Client: The target is YunG, with this sequence: MDHVQRKQIYEALIKSWSIETSSKWIIENPAKGQCGVTALVVQDIYGGELKKTKVRAAWHFYNFIEGQRIDFTEAQFNGKLNYMDMESNREEAFADTNERQYSILKKKITKEFKLSFDS

The starting nanobody is: EVQLVESGGRLVRTGGSLRLSCAASGSLSSDSVMGWFRQAPGKEREVVALIAVGGRLMWHADFVKGRFTISRDNAKNTVYLQMNSLKPEDTAVYYCAARDLNVARSYWGQGTQVTVSS

Here is the predicted structure of the unmutated complex.
Amino acid sequence: MDHVQRKQIYEALIKSWSIETSSKWIIENPAKGQCGVTALVVQDIYGGELKKTKVRAAWHFYNFIEGQRIDFTEAQFNGKLNYMDMESNREEAFADTNERQYSILKKKITKEFKLSFDS
Amino acid sequence: EVQLVESGGRLVRTGGSLRLSCAASGSLSSDSVMGWFRQAPGKEREVVALIAVGGRLMWHADFVKGRFTISRDNAKNTVYLQMNSLKPEDTAVYYCAARDLNVARSYWGQGTQVTVSS
Repeated sequence: MDHVQRKQIYEALIKSWSIETSSKWIIENPAKGQCGVTALVVQDIYGGELKKTKVRAAWHFYNFIEGQRIDFTEAQFNGKLNYMDMESNREEAFADTNERQYSILKKKITKEFKLSFDS
Repeated sequence: EVQLVESGGRLVRTGGSLRLSCAASGSLSSDSVMGWFRQAPGKEREVVALIAVGGRLMWHADFVKGRFTISRDNAKNTVYLQMNSLKPEDTAVYYCAARDLNVARSYWGQGTQVTVSS
């Protein structure tokens, strides 16, 4: 969990990721296949920019928030990424997910926020 | 260190409208969720609506959907609750609250009284 910022959001994402938010989800790698859907929801929470980099033959999506790279799904990969920090947008990130998966992740993360006020 | 100041609560007739405001001061981080809670006499405090700092993620309780709308002005660090089609059962003290997700800490305002008369 090196360089994980915003620990409470990351913990909420871990609890929320499932086969319902990505068909590639597995217990051993809960972030697997979650980058597009996660980048969209993270932007919903914080605003900021969507960025992308190439990982093998596919695009990997993540966020810039207040000038800082935030990649909650980095752990799905087995090594260090070469971050190109290319400009992206919601349309491109949605191509990596769908409306159902996005709606489910939003609903789960919102539930975690409601519960956090009770702690 | 963080202070939340509500305003706008007053007496209003059934069917009326009211807008509550909550100004946040101090060192509330940009990693925050803000919202409105309410507590009627003899009842538990309940969440009314929440909004994240980015303004795209909002949630409203079922008992206020279609009638209340939360919004946030980040430039003023202020959250609003637009309350339409008010009913006597909306009578409560309304509290502004914030959850700082960076330090995992919650803050509460002193509350503003909303009274809806028949």

Consultant: Every structure and every effect on binding described here is predicted by computation rather than measured.

Client: What happens with R to I at position 56 of the binder, numbering each chain sequentially?

Consultant: R56, in CDR2, lies against the target's D44 and R90, and its backbone hydrogen-bonds to that of D44. The mutant is predicted to bind far more weakly. It has no reliable bound structure, so contacts cannot explain the loss, but removing a positive charge near R90 is apparently not enough to help.

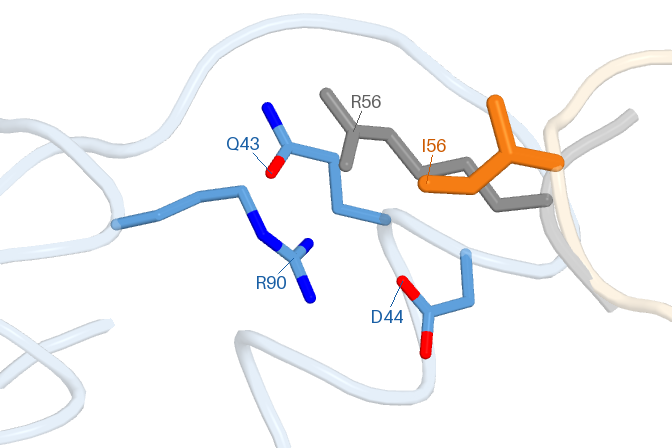
R to I at position 56, with the old side chain in gray, the new one in orange and target residues Q43, D44 and R90 in blue. Here and below, any dashes link polar atoms that lie close in one sampled model; the discussion ignores those that don't recur across predictions.

Client: How about R to N at position 56, with S to A at position 106?

Consultant: R56 touches target D44 and R90, while S106, in CDR3, only grazes target S116 and F117. Predicted affinity decreases sharply. No dependable binding arrangement emerges, and neither mutation can be blamed alone.

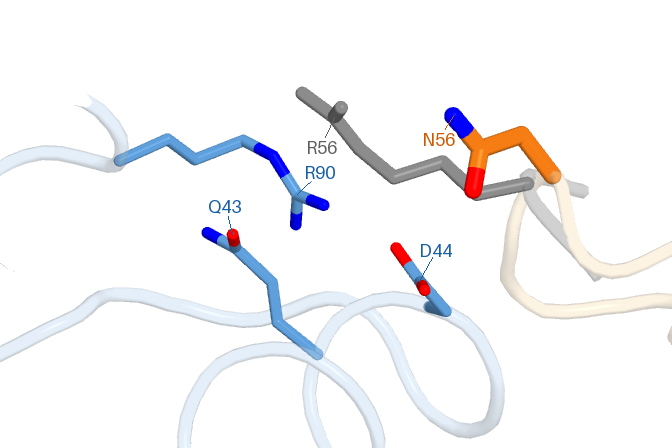
R to N at position 56, beside target residues Q43, D44 and R90.

Client: And R to W at position 56?

Consultant: This puts a large aromatic group where arginine meets target D44 and R90. It is expected to reduce affinity greatly. The binder's placement is uncertain, leaving the cause open, and the starting design remains the current lead.

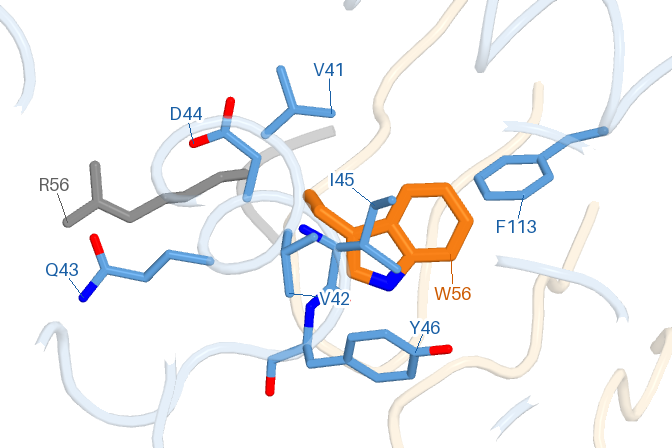
R to W at position 56, overlaid on the earlier design's pose near target D44, I45, Y46 and F113.

Client: What if V to P at position 53 accompanies R to I at position 56?

Consultant: V53, also in CDR2, only brushes target I45, and R56 rests on target D44 and R90. This mutant is predicted to bind more tightly and becomes the current lead. P53 lies against target Y46, I56 touches D44, and binder L50 reaches target F113. The binder's S30, L101 and A104 lose their respective contacts with target E66, F113 and Q8.

Since I56 alone is strongly unfavorable, proline makes the difference in this pair. Its ring probably suits the aromatic Y46, and it may also stiffen the loop in a useful shape.

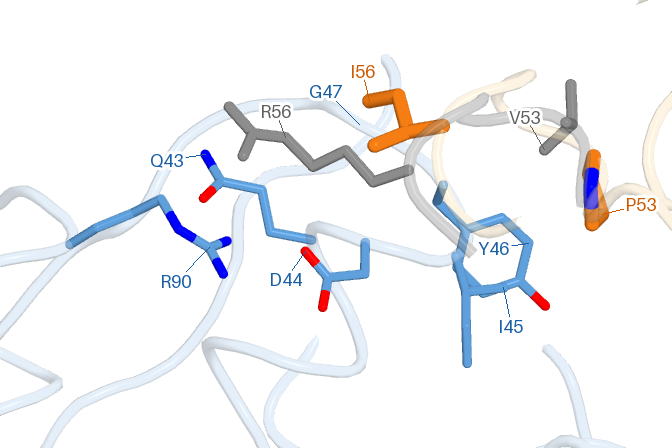
V to P at position 53 and R to I at position 56, near target D44, I45, Y46 and R90.

Client: What does R to F at position 99 do?

Consultant: R99, in CDR3, contacts target S116 and F117 and hydrogen-bonds to the S116 backbone. Predicted affinity increases, so the mutation joins the current lead. F99 keeps both neighbors without the hydrogen bond, and binder A104 regains target Q8. An aromatic ring plausibly fits better than a charged group among the nonpolar binder residues surrounding F117.

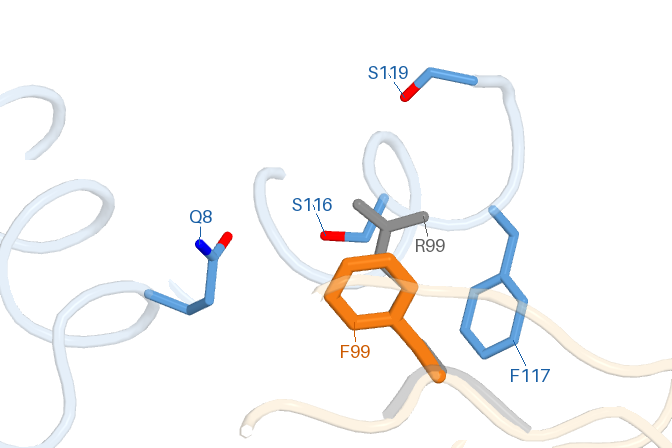
R to F at position 99, with target Q8, S116, F117 and S119.

Client: And A to Y at position 52?

Consultant: The small A52, in CDR2, sits against target I45. The mutant is predicted to bind much more weakly than the current lead. Y52 touches target I45 and F113 and hydrogen-bonds to T110. Elsewhere, binder D31 trades its salt bridge with target R6 for a hydrogen bond to Q5, and target F113 exchanges binder L50 for L101. The bulky ring may shift the whole binder, costing more than its new contacts supply.

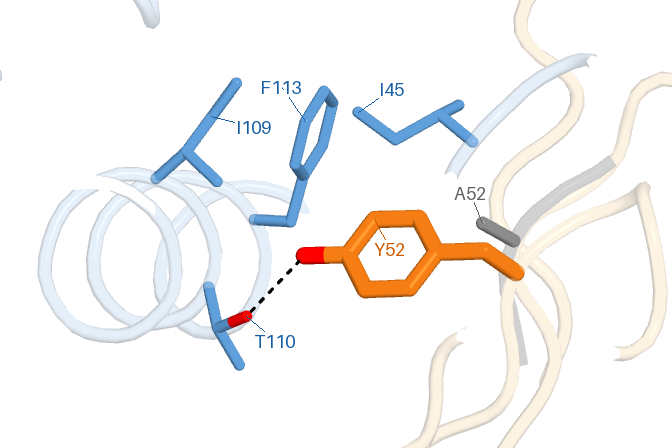
A to Y at position 52, among target I45, I109, T110 and F113.

Client: What about V to I at position 33, plus L to P at position 57?

Consultant: V33, in CDR1, touches target F113 and F117. L57, in CDR2, contacts target D44, I45 and K106, and shares a backbone hydrogen bond with D44. The pair is expected to reduce affinity severely, and gives no trustworthy complex. Proline lacks a backbone NH and could disturb the pairing with D44, although the larger I33 may also contribute.

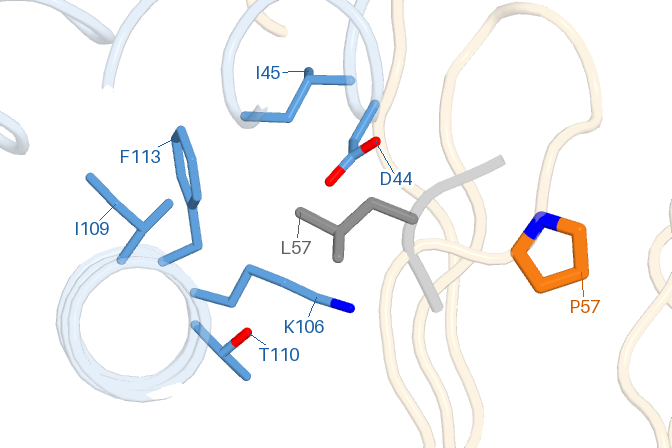
L to P at position 57, near target D44, I45, K106 and F113.

Client: How does L to H at position 57 fare with L to M at position 101?

Consultant: L57 lies against target D44, I45 and K106, and L101, in CDR3, meets target Q8 and I9. There is a large decrease in predicted affinity. The new contacts cannot be assigned with confidence. Polar histidine may be a poor substitute for leucine beside I45, but its effect cannot be separated from methionine's.

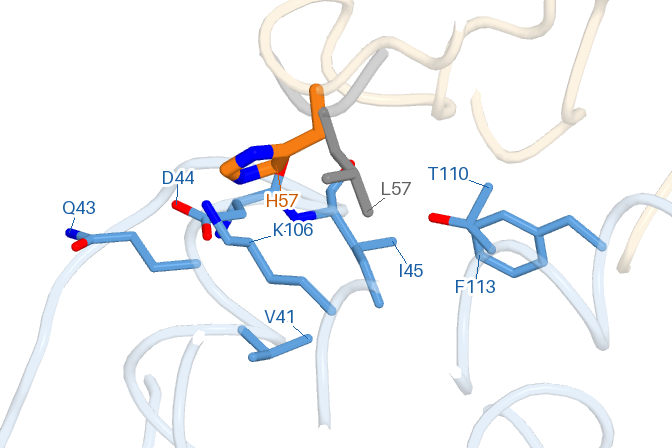
L to H at position 57, overlaid on the earlier design's pose near target D44, I45, K106 and T110.

Client: What comes of G to A at position 54?

Consultant: G54, in CDR2, makes a backbone hydrogen bond with the backbone of target I45. The mutation is expected to enhance affinity and is carried into the current lead. A54 keeps that bond and adds contact with target Y46. The binder's V47, L57 and L101 also reach target K114, T110 and Y46, respectively. The methyl group probably fills a little space while making the loop less flexible.

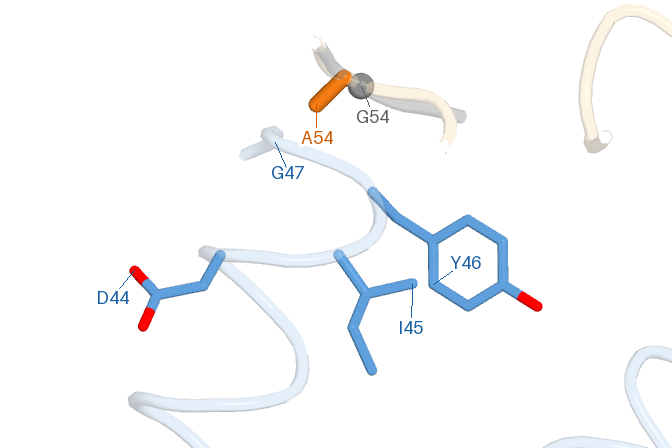
G to A at position 54, beside target D44, I45, Y46 and G47.

Client: And A to I at position 52?

Consultant: A52 rests on target I45. With isoleucine, predicted affinity decreases steeply, and the binder has no well-defined position on the target. Together with the tyrosine result, this suggests there is little room here, even for a nonpolar group.

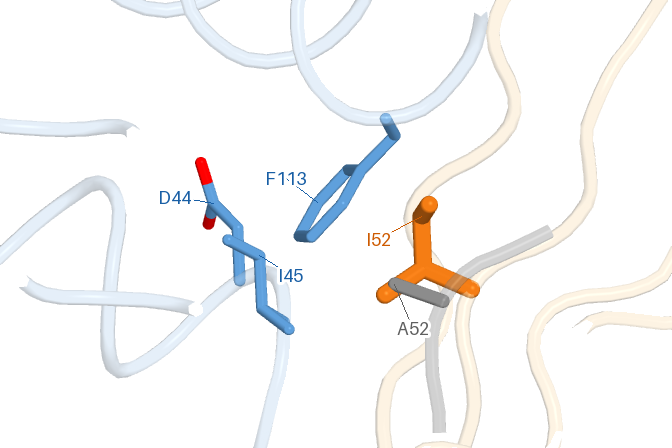
A to I at position 52, with target D44, I45 and F113.

Client: What about L to T at position 101?

Consultant: In the current lead, L101 touches target I9 and Y46. The mutant is predicted to bind more weakly. T101 only skims target V4, Q5, Q8 and Y46. Binder D31 swaps its salt bridge to target R6 for a hydrogen bond to Q5, and binder A104 leaves Q8. Threonine seems too short and polar to cover the patch that leucine reaches.

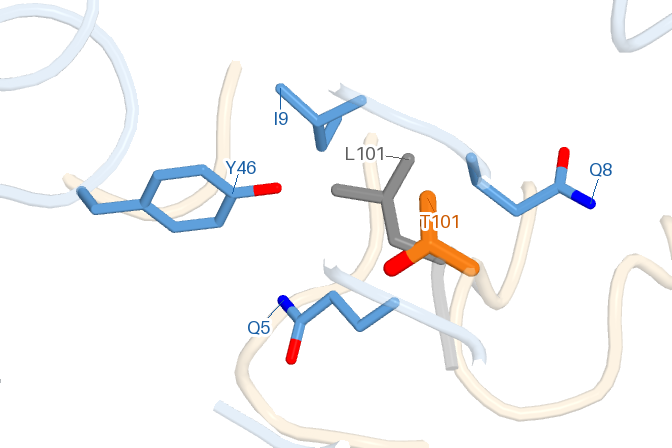
L to T at position 101, near target Q5, Q8, I9 and Y46.

Client: What is the effect of P to L at position 53 together with I to K at position 56?

Consultant: P53 nestles against target I45 and Y46, and I56 touches target D44. These mutations are expected to reduce affinity greatly. No reliable complex results, so there is no evidence that lysine forms a salt bridge with D44. Losing proline's rigidity could matter, given the earlier contrast with valine, but the two mutations cannot be judged separately.

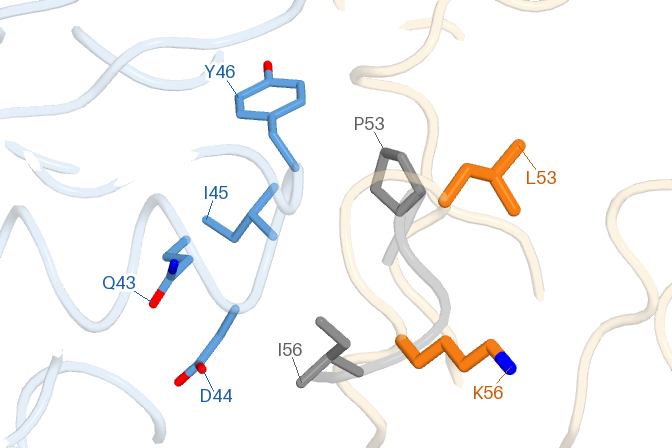
P to L at position 53 and I to K at position 56, overlaid on the earlier design's pose near target Q43, D44, I45 and Y46.

Client: Suppose L to N at position 101 comes with S to M at position 106?

Consultant: L101 covers target I9 and Y46, whereas S106 hardly reaches target F117. This combination is predicted to bind far more weakly. N101 contacts target Q5 and Q8 instead, and M106 meets F117 while binder W108 loses it. The salt bridge to target R6 and binder A104's contact with Q8 also disappear. Lost nonpolar coverage at I9 and crowding at F117 could both matter.

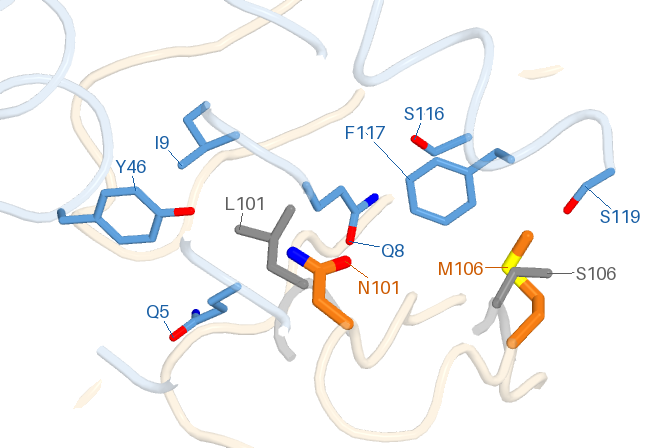
L to N at position 101 and S to M at position 106, with target Q5, Q8, I9, Y46 and F117.

Client: And V to T at position 33, with A to L at position 54?

Consultant: V33 sits against target F113 and F117, while A54 touches target Y46 and bonds to the I45 backbone. Predicted affinity decreases drastically, and the bound geometry is unclear. Threonine would bring a hydroxyl next to two aromatic rings, and leucine may overfill the space that suits alanine. Either or both could be responsible.

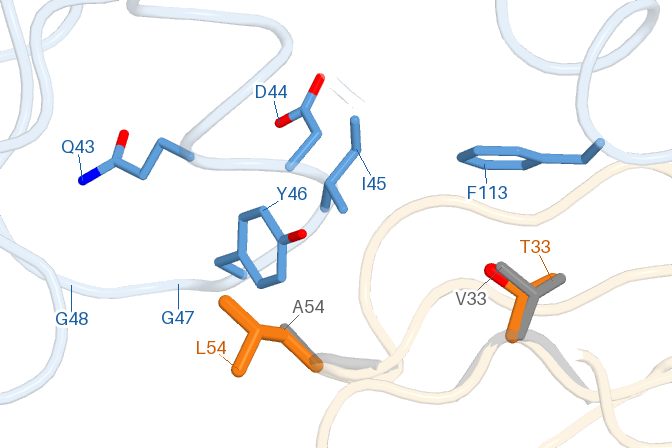
V to T at position 33 and A to L at position 54, overlaid on the earlier design's pose near target I45, Y46, G47 and F113.

Client: How about L to F at position 50, with P to D at position 53?

Consultant: L50, in CDR2, contacts target F113, K114 and F117, and P53 covers target I45 and Y46. The mutant is predicted to bind much more weakly, with a structure too uncertain to interpret. Phenylalanine might crowd the target helix, while aspartate would put a charge against a largely nonpolar patch. Their individual effects remain unknown.

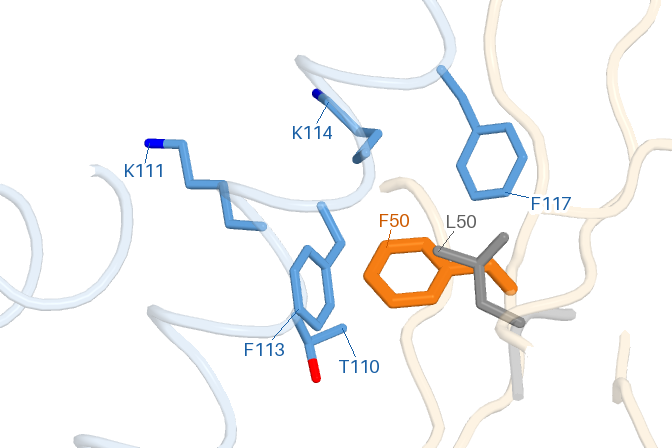
L to F at position 50, beside target T110, F113, K114 and F117.

Client: What does I to Y at position 56 do?

Consultant: I56 lies against target D44. Predicted affinity is essentially unchanged, so the current lead keeps isoleucine. Y56 also touches D44 and gains no other partner. With P53 and A54 in place, this position seems able to accept a larger side chain without benefiting from it.

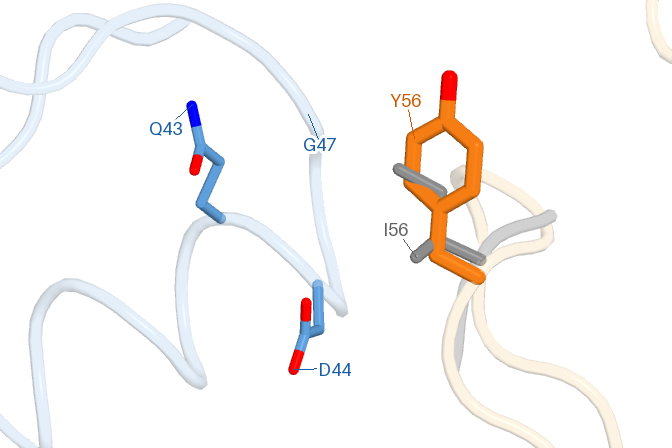
I to Y at position 56, near target Q43, D44 and G47.

Client: And D to N at position 31, with F to H at position 99?

Consultant: D31, in CDR1, forms a salt bridge with target R6 and touches Y46, but lies near the negatively charged E66. F99 rests on target S116 and F117. The mutant is predicted to bind about as tightly as the current lead, and neither mutation is kept.

N31 stays against target Y46 and hydrogen-bonds to it and to the Q5 backbone. H99 retains both neighbors and, like binder S106, hydrogen-bonds to the backbone of target S116. Binder L101 moves from target Y46 to Q8. The new hydrogen bonds and relief of repulsion may offset the lost salt bridge, while histidine preserves a flat ring beside F117.

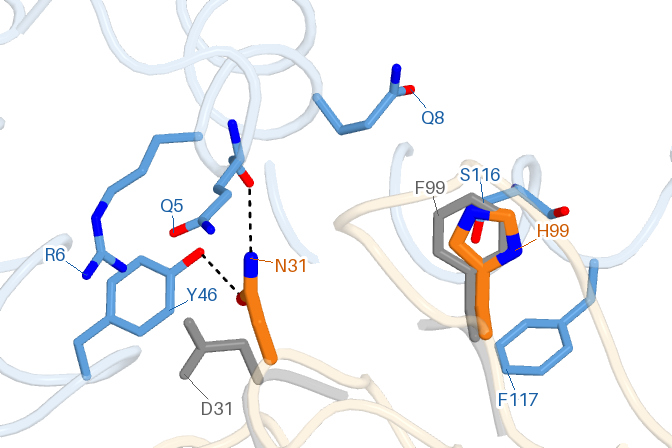
D to N at position 31 and F to H at position 99, with target Q5, R6, Y46, S116 and F117.

Client: What happens with L to K at position 57?

Consultant: L57 contacts target D44, I45, K106 and T110, and pairs with the D44 backbone. Lysine is expected to reduce affinity severely, and no convincing bound arrangement remains. Although D44 offers an opposite charge, a positive group probably fits poorly beside I45 and K106. The mutants containing proline or histidine here are also consistent with a need for leucine's nonpolar shape.

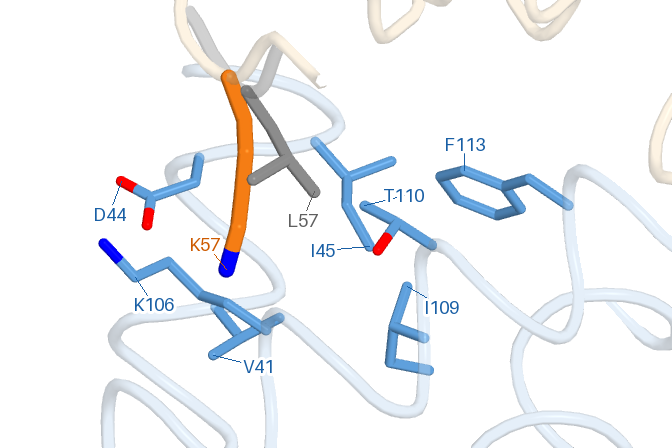
L to K at position 57, overlaid on the earlier design's pose near target D44, I45, K106 and T110.

Client: Which design is best overall?

Consultant: It is the current lead, which combines V to P at position 53, G to A at position 54, R to I at position 56 and R to F at position 99. It is predicted to bind far more tightly than the starting nanobody, and its interface is modelled with confidence.

Its sequence is: EVQLVESGGRLVRTGGSLRLSCAASGSLSSDSVMGWFRQAPGKEREVVALIAPAGILMWHADFVKGRFTISRDNAKNTVYLQMNSLKPEDTAVYYCAAFDLNVARSYWGQGTQVTVSS

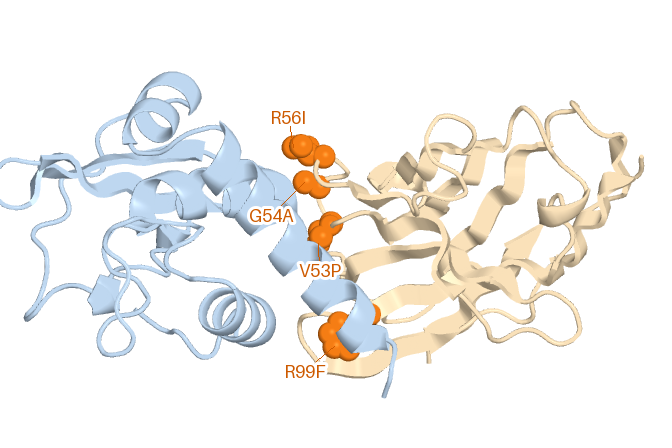
The final complex, with the target in pale blue, the binder in pale orange and side chains that differ from the start as orange spheres.

Client: What does this target want from a binder?

Consultant: The predictions favor a compact CDR2 fitted against target D44, I45 and Y46, with backbone hydrogen bonds from binder positions 54 and 57. That means small alanines at 52 and 54, proline at 53 and leucine at 57. In that setting, position 56 accepts isoleucine or tyrosine.

They also favor nonpolar cover for the target helix bearing F113 and F117, supplied by binder V33, L50, W59 and A97, the framework residues F37, V47 and W108, and an aromatic ring at 99. Leucine at 101 covers target I9 and Y46. Aspartate at 31 pairs with target R6, though asparagine serves comparably when accompanied by histidine at 99.

The clearest things to avoid in the binder are bulk at 52, lysine at 57, a short polar residue at 101, and replacing R56 without P53 alongside. Mutations at 33 and 50, replacements for P53 and leucine at 54 also deserve caution, although their predicted losses come only from paired mutations.